# Redesigning a nanobody against a Methanosarcina protein domain

Our target was the peptidase C-terminal archaeal/bacterial domain-containing protein from Methanosarcina.

Target sequence: MTVYDSVSQGETNLHGKYVGSGLTLLAVDLNWGDSTDSLRLKIYTPSGSVLGSYYDNADGAIDGRILLNIQNSNGIEPGTWKYEVYGYRVTGTEDYTI

Starting nanobody, numbered sequentially along the chain: QVQLVESGGGLVQAGGSLRLSCAASESISSFGSMGWFRQAPGPEREFVATIARPYIITYYRNSVKGRFTISRDNAKNTVYLQMNNMKPEDTAVYYCAAARGPFLGGLDFFDYWGQGTQVTVSS

Structure prediction before any mutation:
């Protein structure tokens, strides 16, 4: 459920999340709690398509968290979704949960 | 030429609600993302909320999560920001923005901007 990991500058970590049939909302919560570091989240669908790339460093008051909701009333694609966590701007090593 | 026109700003008391609208001159389905940013006095324009494609993907500044809701209506070519339980720190000029790609937050990723609408929250 919650995965603990860490990332350094320019490092990429990949995490899988299985989604069963019938789910209509998938929440993704990447939290590193450090307003001085910036991570990028990239989300892949089970079929391998890139859903998008998401940054937290845009608002100047970064709280070190990307929380997004993916919704489809007709259902979210079942299978293993992949979350790529990239150390976009990291000093040392940054711990996070996803 | 893309035009974004905000409306619905005004004066509201703390704890109150206000709904902003952003009408687009072209189909909003042509944008990968649309969102709201705000600028209080000072140089910083800050991210508030983004709604993106594909699916319905929403992302919020942490300080507004649970209070603000972004939505869109493709038939009306309009994106909305419902602002509930408003606080004095929400006082700002609110800007609608759009990007061709599916970006969340990030001033530099948004190429199209509205003129802004003033929102003032009195204590």
């Amino acid at each position: 459920m919650t995965v603990y990991d860490s990332v350094s500058q320019g490092e990429t970590n990949l995490h899988g999340k299985y989604v069963g049939s019938g789910l209509t909302l998938l929440a993704v919560d990447l939290n590193w709690g450090d307003s001085t570091d910036s991570l990028r989240l990239k989300i892949y669908t089970p079929s391998g398509s890139v859903l998008g790339s998401y940054y937290d460093n845009a608002d100047g008051a970064i709280d070190g968290r990307i929380l997004l909701n993916i919704q489809n009333s007709n259902g979210i694609e079942p299978g293993t979704w992949k979350y790529e966590v990239y150390g976009y701007r990291v000093t040392g090593t940054e711990d996070y949960t996803i | 030429q893309v035009q974004l026109v905000e409306s619905g700003g005004g004066l509201v008391q703390a704890g109150g609600s206000l709904r902003l609208s952003c009408a687009a001159s072209e189909s909003i389905s042509s944008f990968g993302s649309m969102g709201w940013f705000r600028q209080a006095p000072g140089p910083e324009r800050e991210f508030v909320a983004t709604i993106a494609r594909p699916y319905i993907i929403t992302y919020y500044r942490n300080s507004v999560k649970g209070r603000f809701t972004i939505s869109r209506d493709n038939a009306k070519n309009t994106v909305y920001l419902q602002m509930n339980n408003m606080k004095p720190e929400d006082t700002a000029v609110y800007y609608c923005a759009a990007a061709r790609g599916p970006f969340l937050g990030g001033l530099d990723f948004f190429d199209y901007w509205g003129q802004g609408t003033q929102v003032t929250v009195s204590s």

All the structures and binding effects that follow were predicted by computer, and none was measured.

## Trial 1: L to Q at position 104

We began in CDR3 with L to Q at position 104, which was expected to help binding. The starting nanobody had no reliable placement on the target; this variant had one, with Q104 just brushing target S53. So light a contact hardly explained the gain, though a polar side chain may have suited the loop better. This design became the parent, the running best on which later replacements were made.

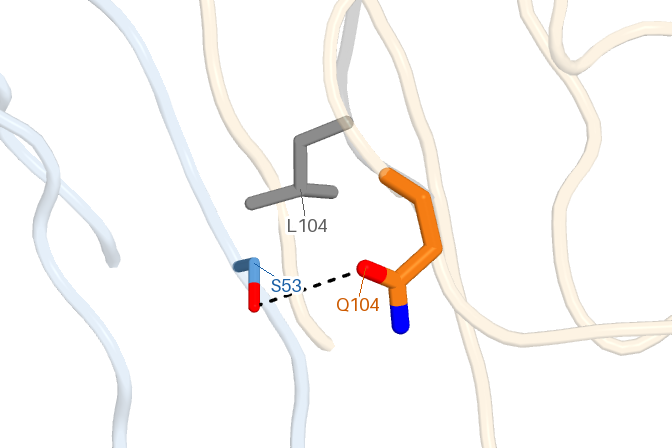
L to Q at position 104 near target S53, with the old binder laid onto the new pose, the old side chain gray, the new one orange and the target blue. Only one of the repeated predictions is pictured each time, with dashes for its possible hydrogen bonds; the text goes by what most predictions agree on, which may be fewer bonds.

## Trial 2: F to E at position 103

Next door, F to E at position 103 was expected to hurt badly. The parent's F103 lay against target Y54 and made a backbone hydrogen bond with target S53. With glutamate, the pose became uncertain. Perhaps the ring's packing had been holding that stretch of backbone in place.

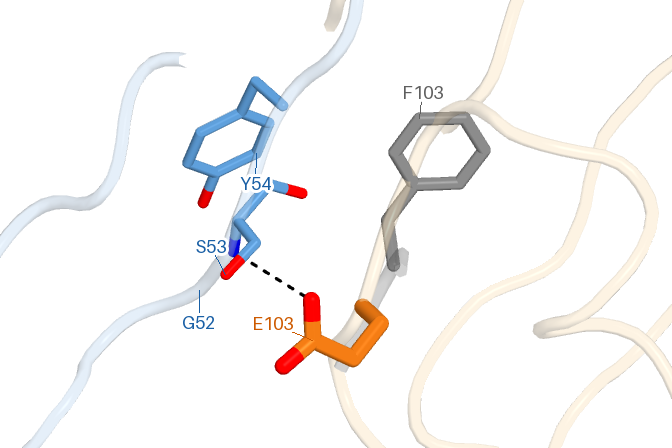
F to E at position 103, with target G52, S53 and Y54.

## Trial 3: Y to F at position 55

Moving to CDR2, Y to F at position 55 was expected to hurt. Binder Y55 nestled among target L51, I70, N72, I76 and W81, a mostly hydrophobic patch. Phenylalanine kept only the contact with N72. Since the two differ by just a hydroxyl, that group probably helped seat the ring.

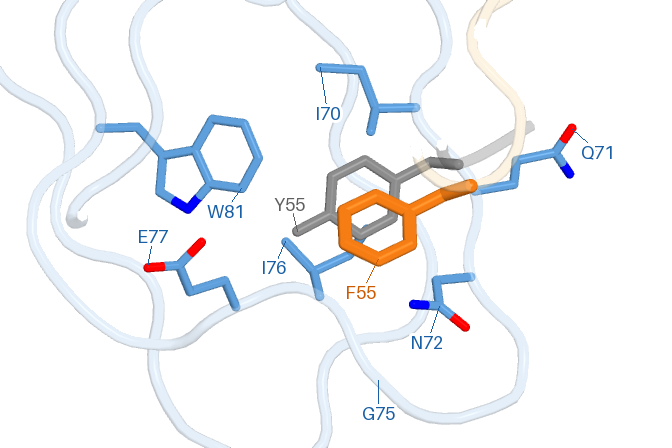
Y to F at position 55, among target I70, N72, I76 and W81.

## Trial 4: Y to L at position 55, Y to W at position 59, P to W at position 102

Together, Y to L at position 55, Y to W at position 59 and P to W at position 102 were expected to weaken binding. In the parent, binder Y55 occupied its patch, Y59 in CDR2 rested on target Y54, I66 and L68, and P102 in CDR3 grazed target L51 and G52. The variant had no dependable pose, and we could not assign the loss to any one replacement.

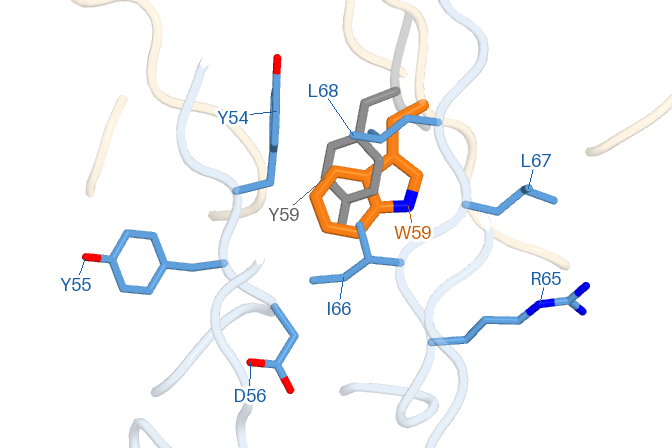
Y to W at position 59, near target Y54, I66 and L68.

## Trial 5: F to H at position 103

F to H at position 103 was expected to hurt. The parent's contacts with target S53 and Y54 gave way to an unresolved pose. Histidine kept a ring, but a smaller, more polar one, which may have been a poorer partner for target Y54.

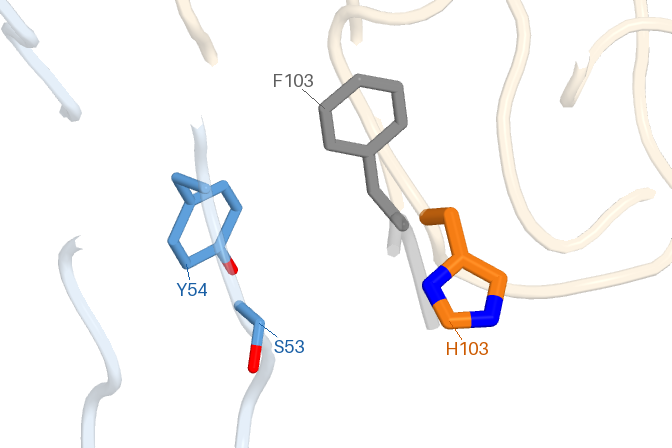
F to H at position 103, beside target S53 and Y54.

## Trial 6: Y to R at position 55

A large loss was expected from Y to R at position 55. The tyrosine had sat against target L51, I70, I76 and W81, and with arginine the binder could not be placed reliably. A flexible, charged side chain was presumably a poor match for those nonpolar neighbours.

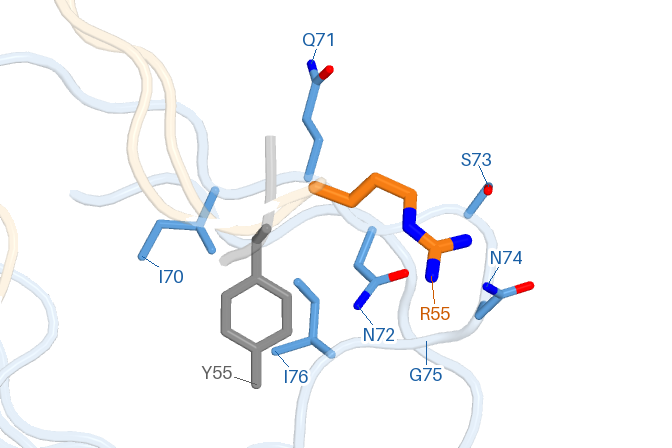
Y to R at position 55, near target I70, N72 and I76.

## Trial 7: Y to D at position 59

Y to D at position 59 was expected to hurt as well. Tyrosine had reached target Y54, I66 and L68, whereas aspartate reached only L68. The short side chain probably covered too little of this surface, and its charge may have been unwelcome near the target's aspartate-rich loop.

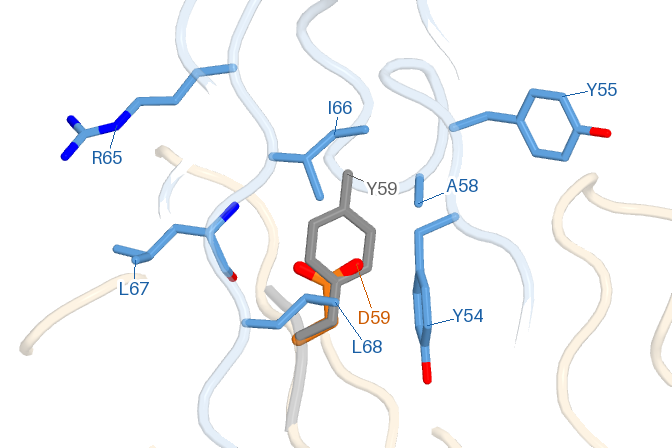
Y to D at position 59, with target Y54, I66 and L68.

## Trial 8: Y to H at position 55

With Y to H at position 55, binding was expected to suffer greatly. The fit against the patch around target I70 and W81 was gone, and no clear pose replaced it. A ring alone was apparently not enough, perhaps because histidine offered less reach and less nonpolar surface.

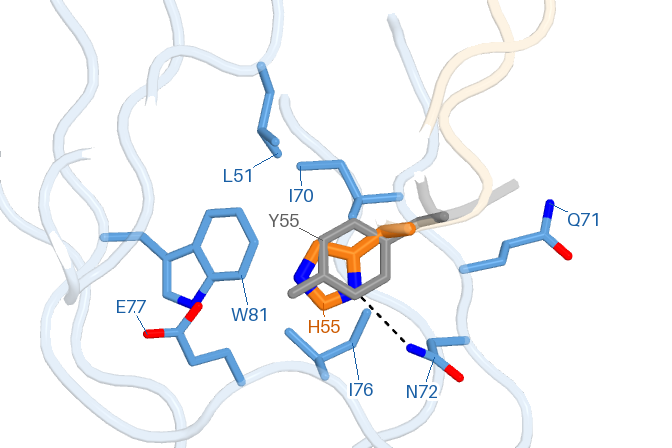
Y to H at position 55, among target L51, I70, I76 and W81.

## Trial 9: F to S at position 103

S in place of F at position 103 was expected to hurt. Serine could in principle have kept the backbone bond to target S53, but it had little with which to cover target Y54, and the pose became doubtful. This parent seemed to depend on the phenylalanine ring.

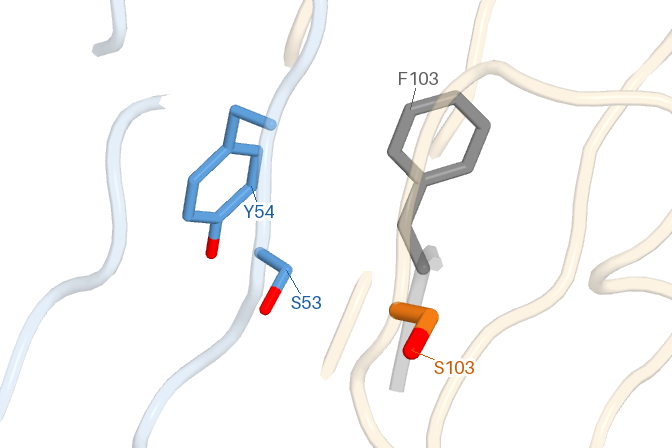
F to S at position 103, next to target S53 and Y54.

## Trial 10: G to M at position 105

Farther along CDR3, G to M at position 105 was expected to hurt. The glycine had only skimmed target S53, Y55 and A58, yet methionine left the binder without a settled pose. The loop may have needed glycine's flexibility, or lacked room for a side chain.

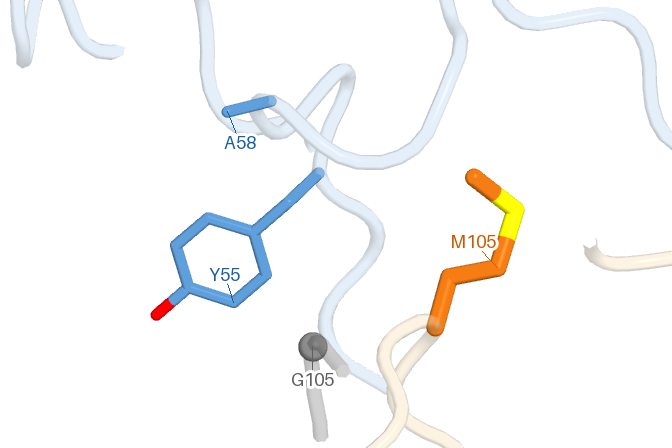
G to M at position 105, near target Y55 and A58.

## Trial 11: Y to L at position 55

On its own, Y to L at position 55 was expected to hurt severely. Leucine was hydrophobic, like target L51, I70 and I76, but it gave no trustworthy pose. The patch appeared to want tyrosine's length, flat shape and polar tip as well.

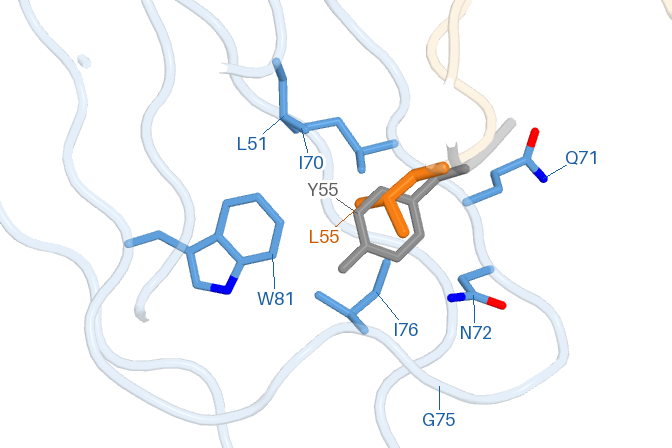
Y to L at position 55, among target L51, I70, I76 and W81.

## Trial 12: Y to R at position 59, P to N at position 102, L to R at position 107

The combination of Y to R at position 59, P to N at position 102 and L to R at position 107 was expected to help. Binder R59 gave up target Y54 but still lay on I66 and L68, and it added a hydrogen bond to the backbone of target Y55. N102 only grazed target L51, and position 107 in CDR3 had no lasting contact before or after.

CDR3 also shifted. Binder Q104 now made a backbone hydrogen bond with target S53 and rested on Y54, the role F103 had played, while F103 lay against S53. In the framework, F47 lost target D59 and N62 lost target D63. This trial could not divide the credit, and all three replacements went into the new parent.

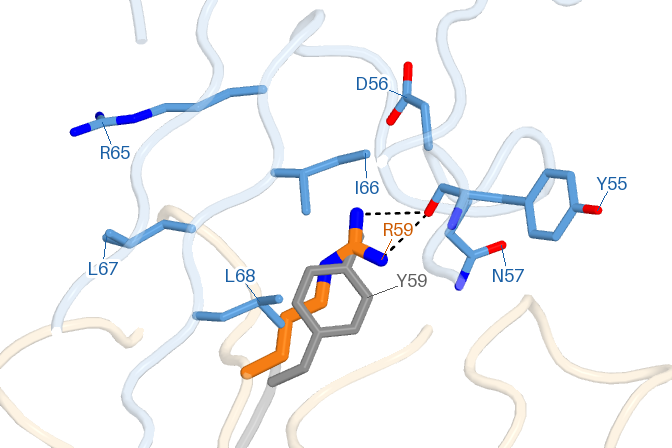
Y to R at position 59, with target Y55, I66 and L68.

## Trial 13: Y to K at position 55, I to M at position 57, G to A at position 105

Combining Y to K at position 55, I to M at position 57 and G to A at position 105 was expected to hurt heavily. Binder Y55 had filled its patch, I57 in CDR2 had pressed on target L51, Y54 and I70, and G105 had brushed target N57. No credible pose remained. The earlier trials made losing the tyrosine a likely contributor, though it was not isolated here.

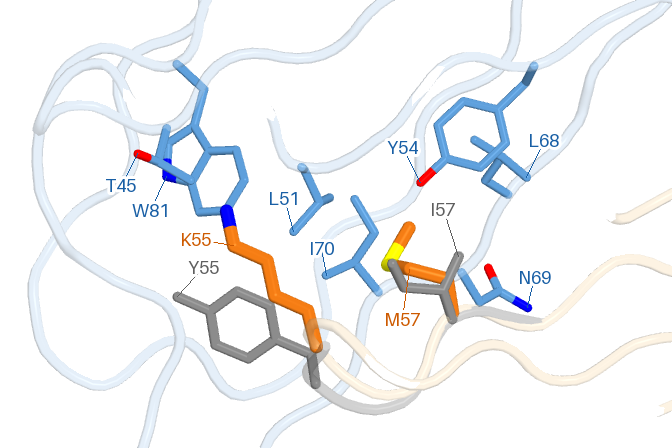
Y to K at position 55 and I to M at position 57 near target L51, Y54, I70 and W81, with the variant laid onto the parent's pose.

## Trial 14: T to V at position 58

In CDR2, T to V at position 58 was expected to hurt. The backbone hydrogen bond with target N69 survived, but binder Q104 lost its backbone bonds to target S53 and Y55. Binder F47 regained target D59, and binder K65 moved away from the like-charged target R65. Trading a hydroxyl for a methyl may have nudged the whole binder, although the local contacts did not show how.

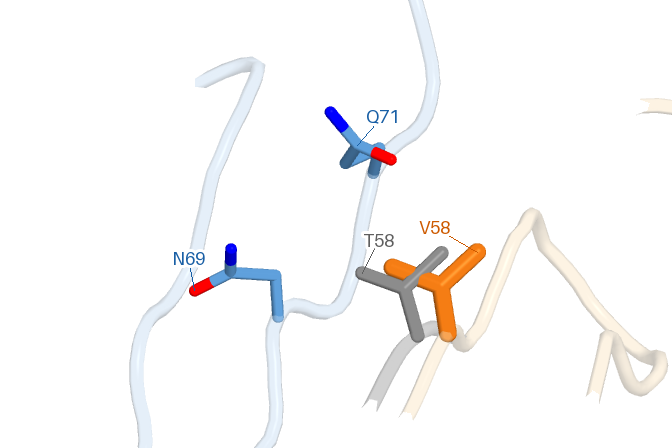
T to V at position 58, beside target N69 and Q71.

## Trial 15: G to T at position 106

G to T at position 106 was expected to make little difference. This CDR3 glycine had lightly touched target N57 and D59, and threonine made no persistent contact. Binder Y55 gained a hydrogen bond to the backbone of target E77, F47 met target D59, and N62 bonded to target D63, while K65 left target L67. These changes brought no clear advantage, and the parent kept its glycine.

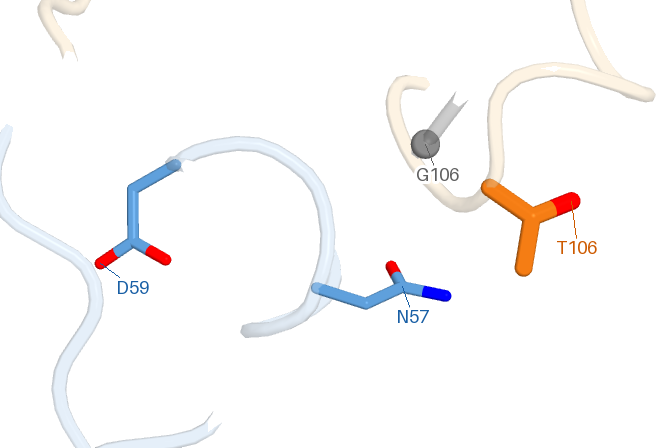
G to T at position 106, near target N57 and D59.

## Trial 16: F to L at position 103

F to L at position 103 was expected neither to help nor to hurt appreciably. Leucine rested on target S53 and Y55 just as phenylalanine now did, and binder N62 picked up a hydrogen bond to target D63. With Q104 covering target Y54, a ring at 103 seemed dispensable. The parent stayed unchanged.

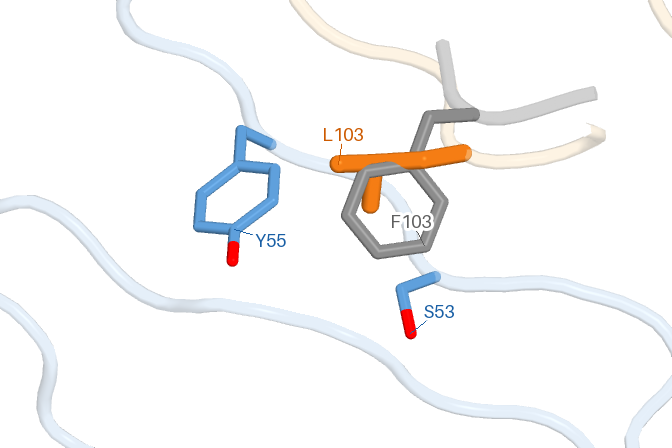
F to L at position 103, against target S53 and Y55.

## Trial 17: R to Y at position 59

Reverting R to Y at position 59 was expected to hurt a great deal. Tyrosine covered target I66, L67 and L68, and binder N62 bonded to target D63, but arginine's hydrogen bond to the backbone of target Y55 disappeared. Binder Q104 also lost its backbone bonds to target S53 and Y55 and its contact with Y54. This trial isolated R59 as important in this parent, probably because it helped hold CDR3 against the target strand.

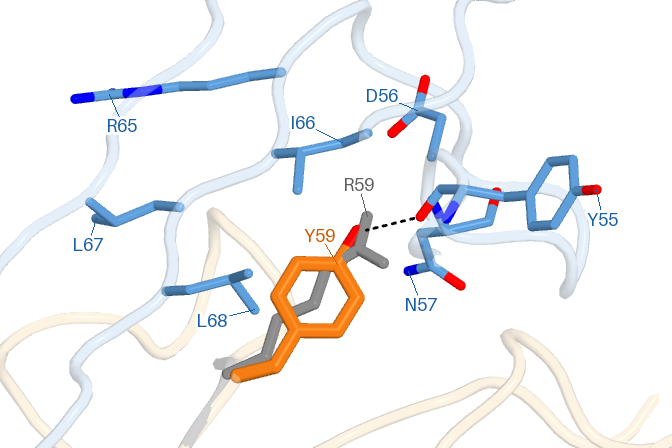
R to Y at position 59, with target Y55, I66, L67 and L68.

## Trial 18: Y to V at position 55, T to Q at position 58, Q to L at position 104

A steep loss was expected when Y to V at position 55 joined T to Q at position 58 and Q to L at position 104. These touched the tyrosine in the hydrophobic patch, the residue paired with target N69, and the residue paired with target S53 and Y55. The pose became unreliable, and any of the replacements could have contributed.

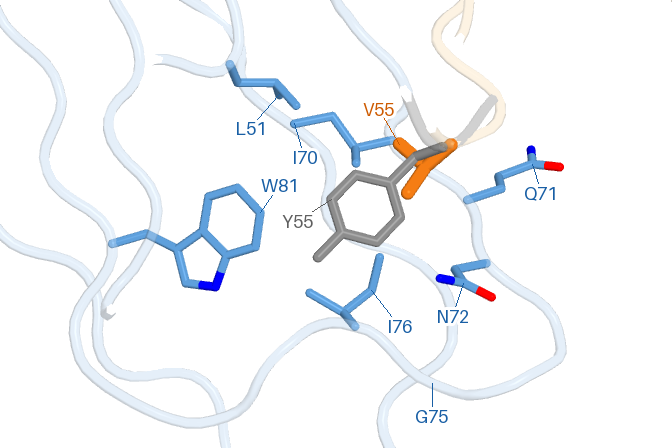
Y to V at position 55, among target L51, I70, I76 and W81.

## Trial 19: F to E at position 103

On the current parent, F to E at position 103 was expected to help greatly. Phenylalanine had rested on target S53 and Y55, which glutamate only brushed. The gains came elsewhere: binder N102 settled against target G52 and made a backbone hydrogen bond with S53, and binder Y55 bonded to the backbone of target E77.

The same replacement had been expected to hurt badly in trial 2, when F103 held target Y54. With Q104 doing that job, a polar residue at 103 may have let the loop lie closer along the strand. The glutamate was kept.

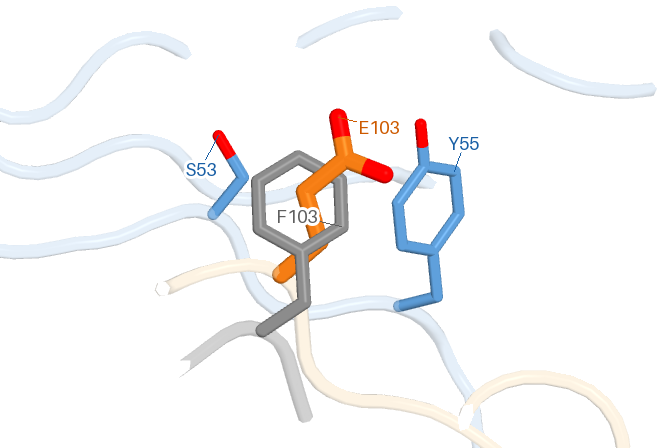
F to E at position 103, beside target S53 and Y55.

## The final design and what this target wants

The design from trial 19 was the best overall, with a confidently modelled interface and far better predicted binding than the start. It carried Y to R at position 59, P to N at position 102, F to E at position 103, L to Q at position 104 and L to R at position 107.

Final sequence: QVQLVESGGGLVQAGGSLRLSCAASESISSFGSMGWFRQAPGPEREFVATIARPYIITRYRNSVKGRFTISRDNAKNTVYLQMNNMKPEDTAVYYCAAARGNEQGGRDFFDYWGQGTQVTVSS

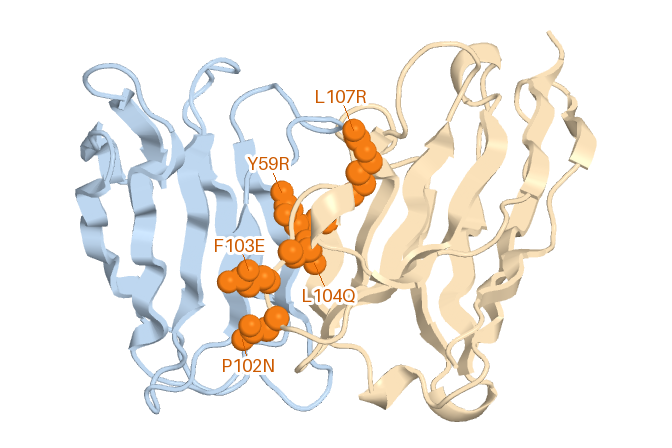
The final complex, with the target pale blue, the binder pale orange and the side chains that differ from the start as orange spheres.

The predictions favored a binder that paired its backbone with two target strands. In CDR2, I56 and T58 bonded to target Q71 and N69, with I57 lying on target L51, L68 and I70. In CDR3, N102 and Q104 bonded to target S53, and Q104 also to target Y55.

Among side chains, they favored tyrosine at binder position 55, set against target L51, I70, N72, I76 and W81; every alternative tried there was expected to hurt, alone or in combination. They favored arginine at 59, long enough to cross target L68 and donate a hydrogen bond to the backbone of target Y55, along with threonine at 58 and glutamine at 104. Binder R107 formed a salt bridge with target D59 in the final model, but neither it nor N102 was tested alone.

The predictions argued against aspartate at 59, valine at 58 and bulk at 105. At 103, their preference depended on the rest of the loop: phenylalanine while that position covered target Y54, and glutamate once Q104 had taken over.